# Designing a minibinder against chemosensory protein 2

Target, chemosensory protein 2 from Cicadomorpha (possibly one domain of it): MTSEPDKDRYTTRFDNVDVEAVLRNERILRRYVDCALDKGPCTAEGRELKKRIPDALENDCAKCSELQRRQARHVLEFLVRHKRRYWDLLARKYDPDGAFRKKHGLGLED

Starting binder, 64 residues: SEEDYTPEERRLLRTLQEMARAALRVLRALENGEEPSAEELEEAQQGAAVVFPLMGFGPFFFPN

Predicted starting complex, target first:
Amino acid sequence: MTSEPDKDRYTTRFDNVDVEAVLRNERILRRYVDCALDKGPCTAEGRELKKRIPDALENDCAKCSELQRRQARHVLEFLVRHKRRYWDLLARKYDPDGAFRKKHGLGLED
Amino acid sequence: SEEDYTPEERRLLRTLQEMARAALRVLRALENGEEPSAEELEEAQQGAAVVFPLMGFGPFFFPN
């Protein structure tokens, strides 16, 4: 195997973000989920991103590094496993026909 | 309207806001026909990998 993955990539200001701390904080997760569900206020950036979610769902992370792809799937699987109520609400709004979930093998069991 | 966020929670929210900003900056550049730098793209993809799943399922954006 070649060198460590982190040594061969651009460093960013987010390389040291503790994503697990974000995931463990249910109030923070709820704030973002509530914005997406139109149940609570959004930051200005969040509102602009929300407008673009449908287009993002039509893509997969074809150009992401393996590390980025793993990170995104980790967050999605956390929602499926530990925040199932929010997962189901988000899916009803943004994936009503189940196409994204079917394509990615995510949480289609009722 | 009043929030009781702890200082740690406020820090995490600011971090997520910055990640969302990084992703949005690149998305807007691409919509305008501009090319982001490789560093900006890496930063945006890292931010999107965390923020998009929390906001509606979309794990990513792709600069195609």
């Amino acid at each position: 195997m070649t060198s460590e993955p982190d040594k061969d990539r651009y460093t960013t200001r987010f390389d040291n973000v503790d994503v697990e701390a974000v995931l463990r904080n249910e109030r923070i997760l709820r704030r973002y989920v509530d914005c997406a569900l139109d149940k609570g206020p959004c930051t200005a950036e969040g509102r602009e991103l929300k407008k673009r979610i449908p287009d993002a769902l039509e893509n997969d992370c074809a150009k992401c590094s393996e590390l980025q792809r793993r990170q995104a799937r980790h967050v999605l699987e956390f929602l499926v496993r530990h925040k199932r109520r929010y997962w189901d609400l988000l899916a009803r709004k943004y994936d009503p026909d189940g196409a994204f979930r079917k394509k990615h093998g995510l949480g289609l069991e009722d | 309207s009043e929030e009781d966020y702890t200082p740690e929670e406020r820090r995490l929210l600011r971090t997520l806001q910055e990640m969302a900003r990084a992703a949005l900056r690149v998305l807007r550049a691409l919509e305008n026909g501009e090319e982001p730098s490789a560093e900006e793209l890496e930063e945006a993809q890292q931010g999107a990998a965390v923020v998009f799943p929390l906001m509606g399922f979309g794990p990513f954006f792709f600069p195609n």

The site is mostly helical. It includes hydrophobic target residues such as Phe14, Tyr32, Leu49 and Leu76, and charged ones such as Arg27, Glu45 and Arg52. The binder meets it with three helices and their loops. All structures and effects on binding here are computed, and none is measured.

Each candidate is made from, and compared with, the baseline, meaning the best design so far. Edits always refer to binder positions.

## Helix 1 and the chain ends

The first candidate is p.Gln17Arg, in helix 1, where the glutamine only grazes target Tyr32 and Glu45. Predicted binding is stronger, and this becomes the baseline. The arginine lies against target Thr43 and forms a salt bridge with Glu45. A long, positive side chain probably makes better use of this acidic neighbour than a neutral amide does.

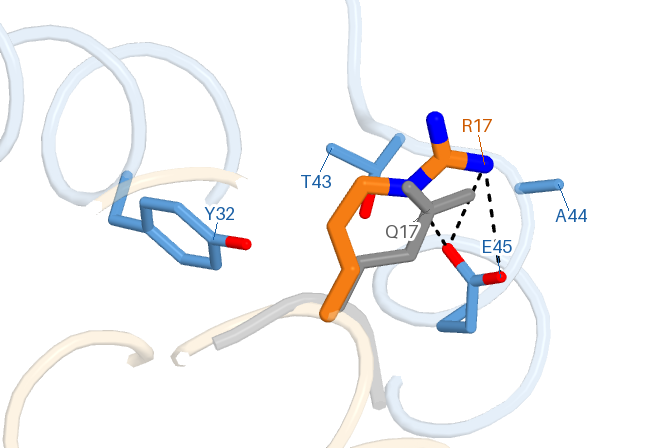
The p.Gln17Arg edit near target Tyr32, Thr43 and Glu45, with the old side chain gray, the new one orange and target residues blue. Here and below, any dashes link polar atoms that lie close in one sampled model; the description keeps to bonds found in a majority of the models.

At the binder's C-terminus, p.Asn64Trp replaces a residue in faint contact with target Lys103 and His104. The modelled interaction is about the same, so the baseline stays. The tryptophan merely brushes target Lys63, apparently finding no pocket to reward its large ring.

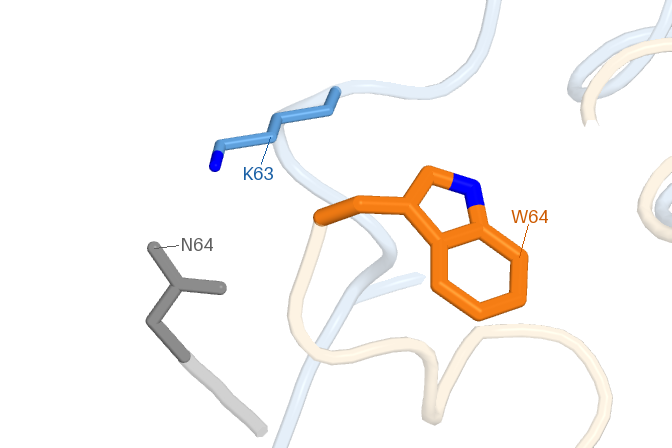
The p.Asn64Trp edit beside target Lys63.

In the N-terminal loop, p.Tyr5Phe removes the hydroxyl from a ring resting on target Arg27 and Ile28. Predicted binding hardly changes, and the edit is not kept. Phenylalanine lies against target Arg27 and Arg31, suggesting that the ring alone is enough in this baseline.

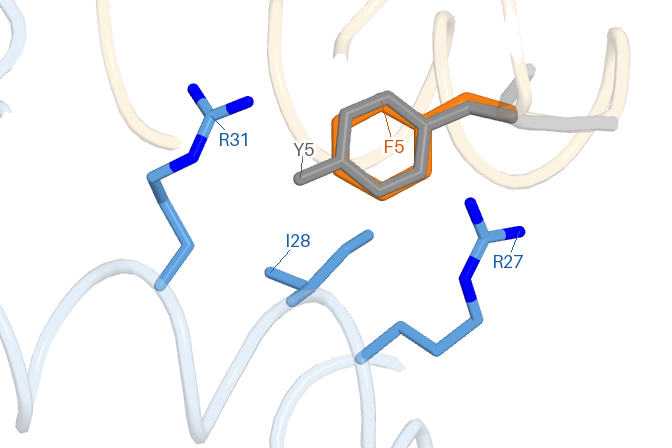
The p.Tyr5Phe edit with target Arg27, Ile28 and Arg31.

## Helix 2 and its hydrophobic contacts

Next comes p.Gln45Leu + p.Gln46Asn + p.Met55Leu. Binder Gln45 touches target Leu67 and Arg70 and hydrogen-bonds to the Glu66 backbone. Binder Gln46 bonds to target Thr12 and Asp15, while binder Met55 meets target Tyr32, Gly46 and Lys50. The modelled interaction gets stronger, and all three edits enter the baseline.

On the target, Leu45 now covers Cys61, Cys64 and Gln68; Asn46 hydrogen-bonds to Thr12 and Gln68 while still touching Phe14; and Leu55 sits against Tyr32 and Leu49. Better nonpolar packing with hydrogen bonding preserved is a plausible explanation, but no single edit can be credited.

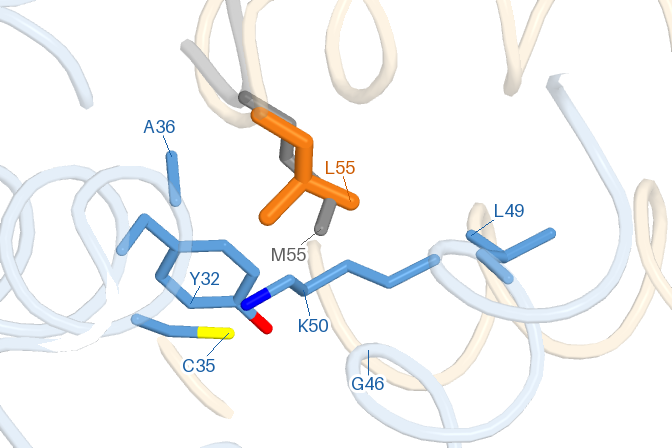
The p.Met55Leu edit among target Tyr32, Gly46, Leu49 and Lys50.

The edit p.Leu54Phe enlarges a side chain that contacts target Leu79. This candidate is predicted to bind more weakly. The ring reaches target Ile53, Leu57, Leu76, Trp87, Tyr94 and Phe100, but the pose shifts, and binder Leu12 loses target Val22 and Asn25. The extra bulk may be accommodated only at a cost elsewhere, so a residue with more neighbours need not make a better design.

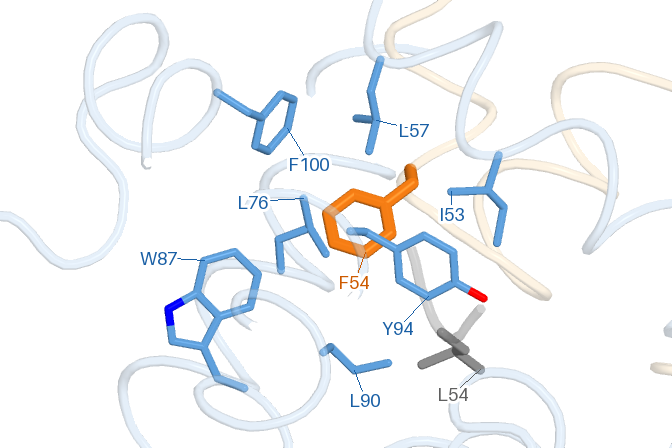
The p.Leu54Phe edit among target Ile53, Leu57, Leu76, Trp87, Tyr94 and Phe100.

One position along, p.Leu55His changes the leucine lying against target Tyr32 and Leu49. By the model, the result is less likely to bind. Histidine keeps the tyrosine contact but loses the other. Its polar ring probably suits this greasy surface less well than a nonpolar chain.

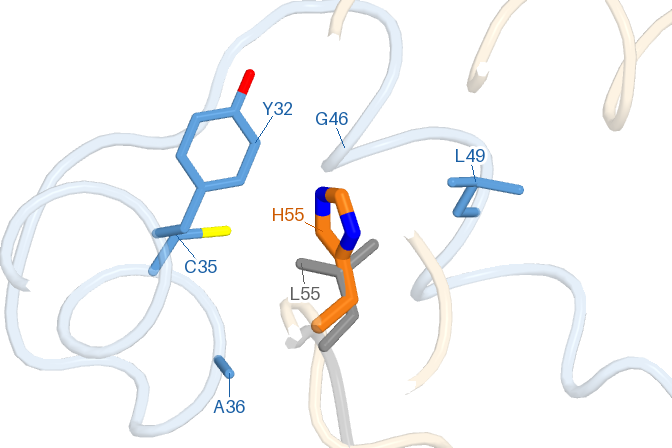
The p.Leu55His edit near target Tyr32 and Leu49.

## The polar rim and the middle of helix 2

In p.Glu9Gln + p.Glu42Tyr + p.Asn64Gln, three polar residues change. Binder Glu9, in helix 1, forms a salt bridge with target Arg27, hydrogen-bonds to Asn25 and touches Ile28. Binder Glu42 lies on target Tyr10 and Thr12 and bonds to Gln68, and binder Asn64 makes a backbone hydrogen bond with target Lys103. Predicted binding is far weaker. The model cannot place the binder reliably, so there are no new contacts to interpret. Losing two carboxylates could matter, though the edits cannot be separated.

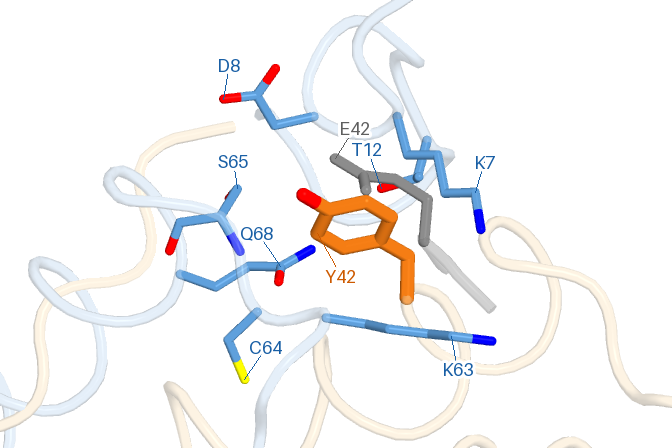
The p.Glu42Tyr edit with target Thr12, Lys63 and Gln68.

The candidate p.Asp4Glu + p.Glu9Val + p.Glu35Thr alters the same glutamate and two loop residues. Binder Asp4 has a backbone hydrogen bond with target Arg27, and binder Glu35 a salt bridge with target Lys63. The modelled interaction gets much weaker, again without a trustworthy pose. Two salt bridges become impossible at once, and either loss might contribute.

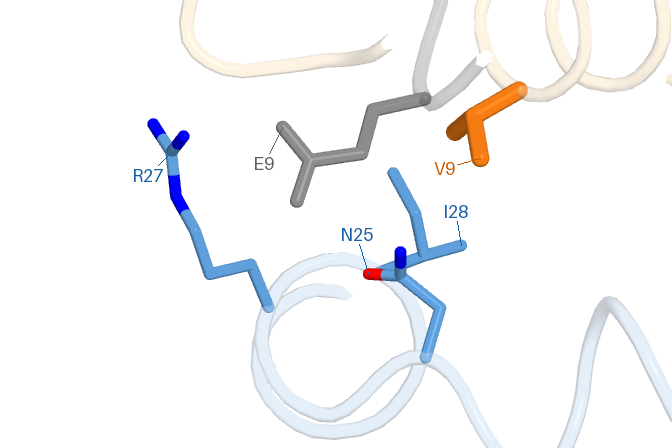
The p.Glu9Val edit near target Asn25, Arg27 and Ile28.

Within helix 2, p.Leu45Ser + p.Asn46Ser + p.Pro53Ile replaces the leucine on the target's cysteines, the asparagine bonded to target Thr12 and Gln68, and a proline nestled against target Ala72, Val75 and Leu76. This design is much less likely to bind, by the model. Ser45 hydrogen-bonds to target Gln68 but leaves the cysteines, Ser46 only skims target Gln71, and Ile53 trades target Ala72 for Leu79. The serines seem too short to maintain the earlier contacts, although replacing proline may also alter the backbone.

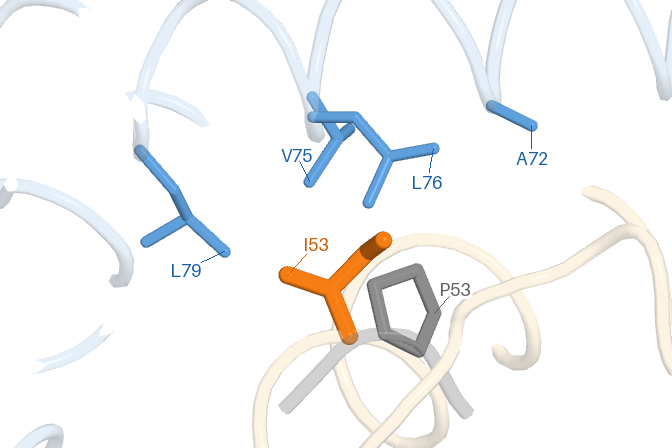
The p.Pro53Ile edit against target Ala72, Val75, Leu76 and Leu79.

On its own, p.Glu9Ile puts a branched hydrocarbon in place of the carboxylate held by target Asn25 and Arg27. Predicted binding is far weaker, and no dependable pose emerges. This isolates position 9. Glutamine, valine and isoleucine all lack the negative charge, and all appear in candidates with uncertain poses, suggesting that the salt bridge anchors this end of the binder.

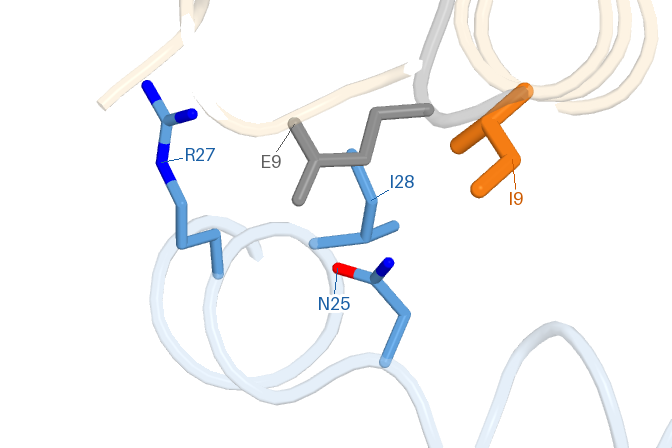
The p.Glu9Ile edit beside target Asn25, Arg27 and Ile28.

With p.Glu2Asp + p.Leu12Tyr + p.Leu41His, the edits fall in the N-terminal loop, helix 1 and helix 2. Binder Glu2 scarcely reaches target Arg31, binder Leu12 rests on target Ala21, Val22 and Asn25, and binder Leu41 on target Lys63. The modelled interaction holds roughly steady, and the baseline is retained. Asp2 gains a salt bridge with target Arg31, while the two new rings keep their predecessors' partners. These positions may be tolerant, or small effects may cancel.

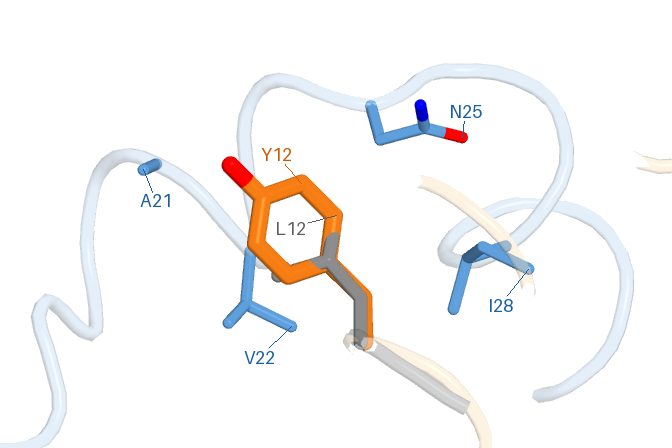
The p.Leu12Tyr edit over target Ala21, Val22 and Asn25.

## The aromatic tail and the helix contacts

In the C-terminal loop, p.Phe62Pro removes a ring surrounded by target Ala72, Arg73, Leu76, Phe100 and His104. The candidate is predicted to bind more weakly. Proline makes only a glancing contact with target Leu57, and binder Phe61 loses its backbone hydrogen bond with target Arg69. A small, rigid residue probably both leaves the pocket empty and redirects the tail.

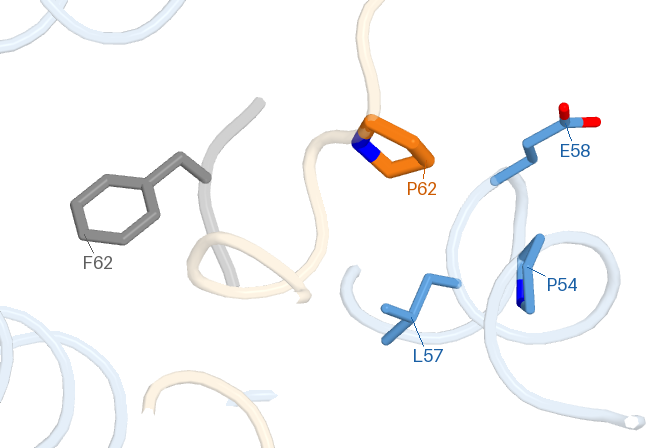
The p.Phe62Pro edit near target Pro54, Leu57 and Glu58.

The combination p.Asp4Glu + p.Leu13Glu + p.Ala22Leu changes the loop residue bonded to target Arg27 and two helix 1 residues, which touch target Tyr32 and Phe14 respectively. Predicted binding is weaker. Glu4 preserves the backbone bond, Glu13 exchanges target Tyr32 for a salt bridge with Arg31, and Leu22 reaches target Arg13 as well as Phe14. Binder Ala38 and Glu42 lose contact with target Tyr10 and Thr12, respectively. Lost packing may outweigh the new charge pair.

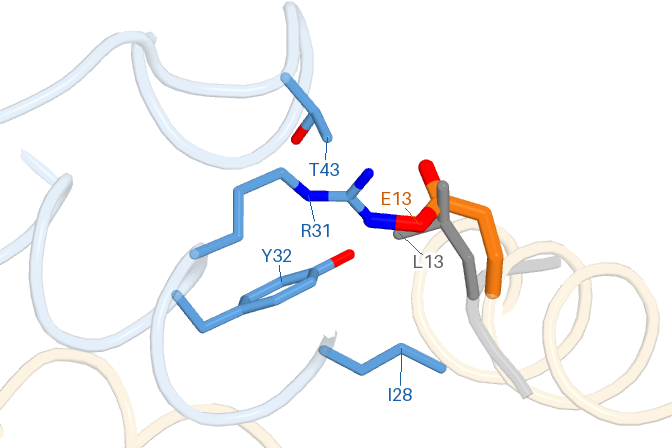
The p.Leu13Glu edit with target Ile28, Arg31 and Tyr32.

Along helix 2, p.Ala38Tyr + p.Gly47Lys + p.Leu54His replaces an alanine against target Tyr10, a glycine just within reach of target Phe14, and the leucine on target Leu79. The model makes this candidate far less likely to bind, and its placement is uncertain. Crowding at the two small positions, or a polar ring in hydrophobic surroundings, could be responsible.

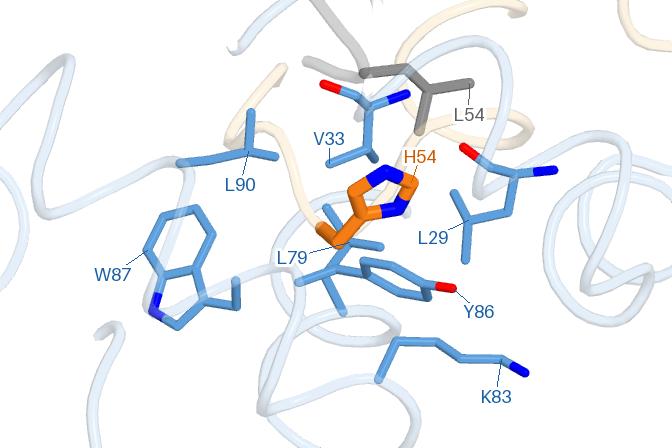
The p.Leu54His edit near target Leu29, Leu79 and Trp87.

In helix 3, p.Phe61Trp enlarges a residue that lies against target Cys64, Gln68 and Ala72 and has the backbone bond with Arg69. The modelled interaction gets weaker. Tryptophan sits instead by target Ile53, Pro54, Glu58 and Asn59, and binder Leu45 loses target Cys61. The double ring is probably too large for the original niche.

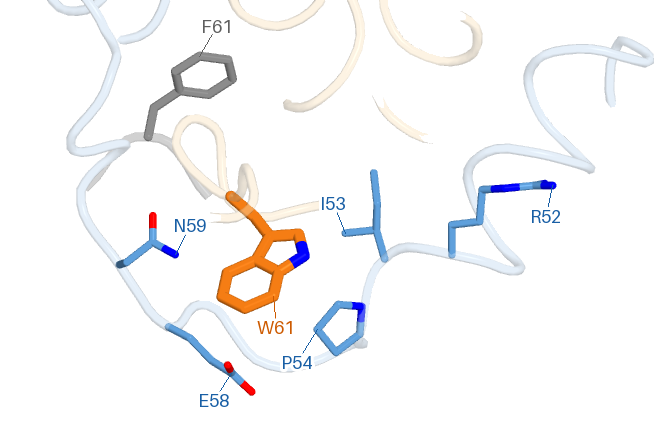
The p.Phe61Trp edit beside target Ile53, Pro54, Glu58 and Asn59.

The candidate p.Arg28Trp + p.Gly47Val + p.Pro53Val spans helices 1 and 2. Binder Arg28 pairs with target Glu48 but lies near the like-charged Arg52. The glycine is the one near target Phe14, and the proline meets target Ala72, Val75 and Leu76. Predicted binding is much weaker, with no convincing pose. Both glycine and proline strongly influence backbone shape, so distortion is possible, but the lost salt bridge could also matter.

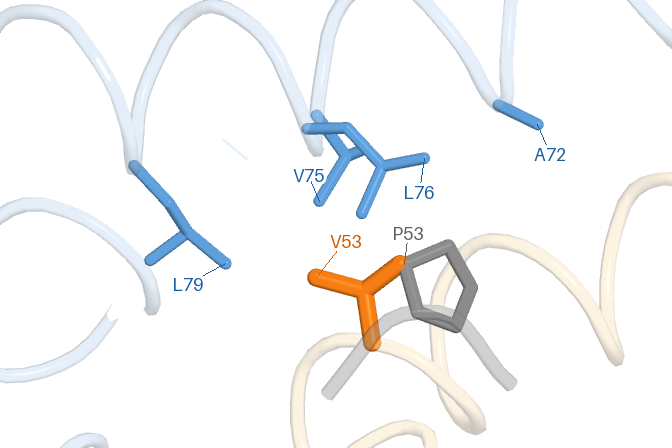
The p.Pro53Val edit with target Ala72, Val75, Leu76 and Leu79.

Three familiar positions change in p.Tyr5Phe + p.Arg28Glu + p.Leu45Ser. In this baseline, binder Tyr5 hydrogen-bonds to target Arg31 besides touching Arg27 and Ile28. Binder Arg28 pairs with target Glu48, and binder Leu45 covers target Cys61, Cys64 and Gln68. This design is predicted to bind more weakly. Phe5 retains only target Arg27, Glu28 switches the salt bridge to target Arg52, and Ser45 hardly reaches target Gln68. Both candidates with Ser45 lose the cysteine contacts, a possible shared cause that neither isolates.

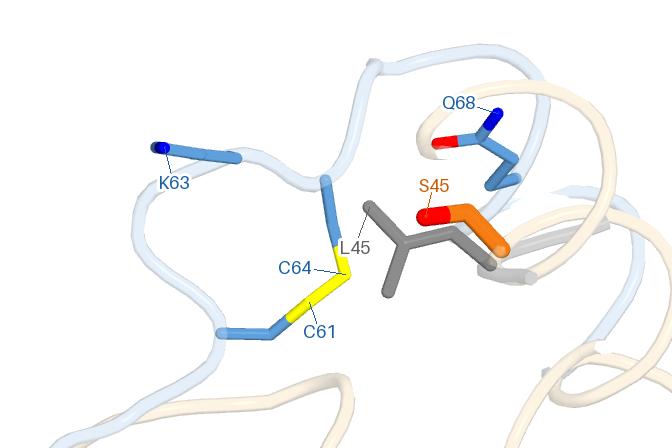
The p.Leu45Ser edit near target Cys61, Cys64 and Gln68.

## The interface as a whole

The best design carries p.Gln17Arg + p.Gln45Leu + p.Gln46Asn + p.Met55Leu. It is predicted to bind much more tightly than the starting binder, and its modelled interface is confident.

Final binder: SEEDYTPEERRLLRTLREMARAALRVLRALENGEEPSAEELEEALNGAAVVFPLLGFGPFFFPN

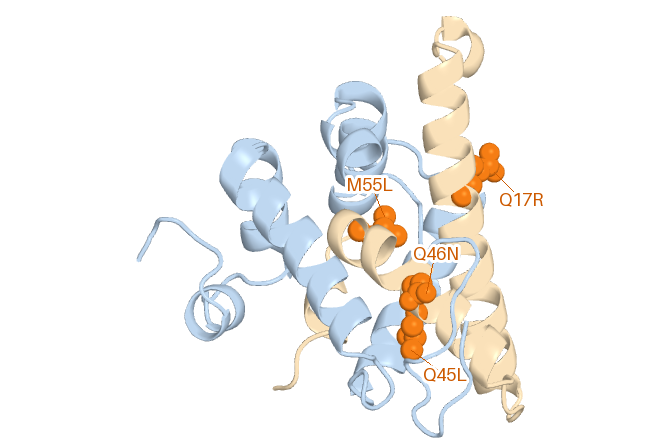
The whole final complex, with the target pale blue, the binder pale orange and side chains that differ from the start as orange spheres.

The predictions favor complementary charges along helix 1: glutamate at binder position 9 for target Arg27 and Asn25, and arginine at position 17 for target Glu45. Among the hydrophobic contacts, they favor leucines at binder positions 54 and 55, facing target Leu79 and the Tyr32 and Leu49 pair. Phenylalanines suit binder positions 61 and 62, around target Ala72. Single edits support each of these choices.

Evidence from combined edits is less direct. It favors binder Leu45 over the target's cysteines, Asn46 between target Thr12 and Gln68, and keeping binder Gly47 and Pro53. Binder positions 2, 12, 41 and 64 appear more forgiving.

The changes to avoid, by these predictions, are removing the charge at binder position 9, placing a polar ring at 55, enlarging 54 or 61, and putting proline at 62. Additional contacts or salt bridges seem to offer little when they displace packing that already fits.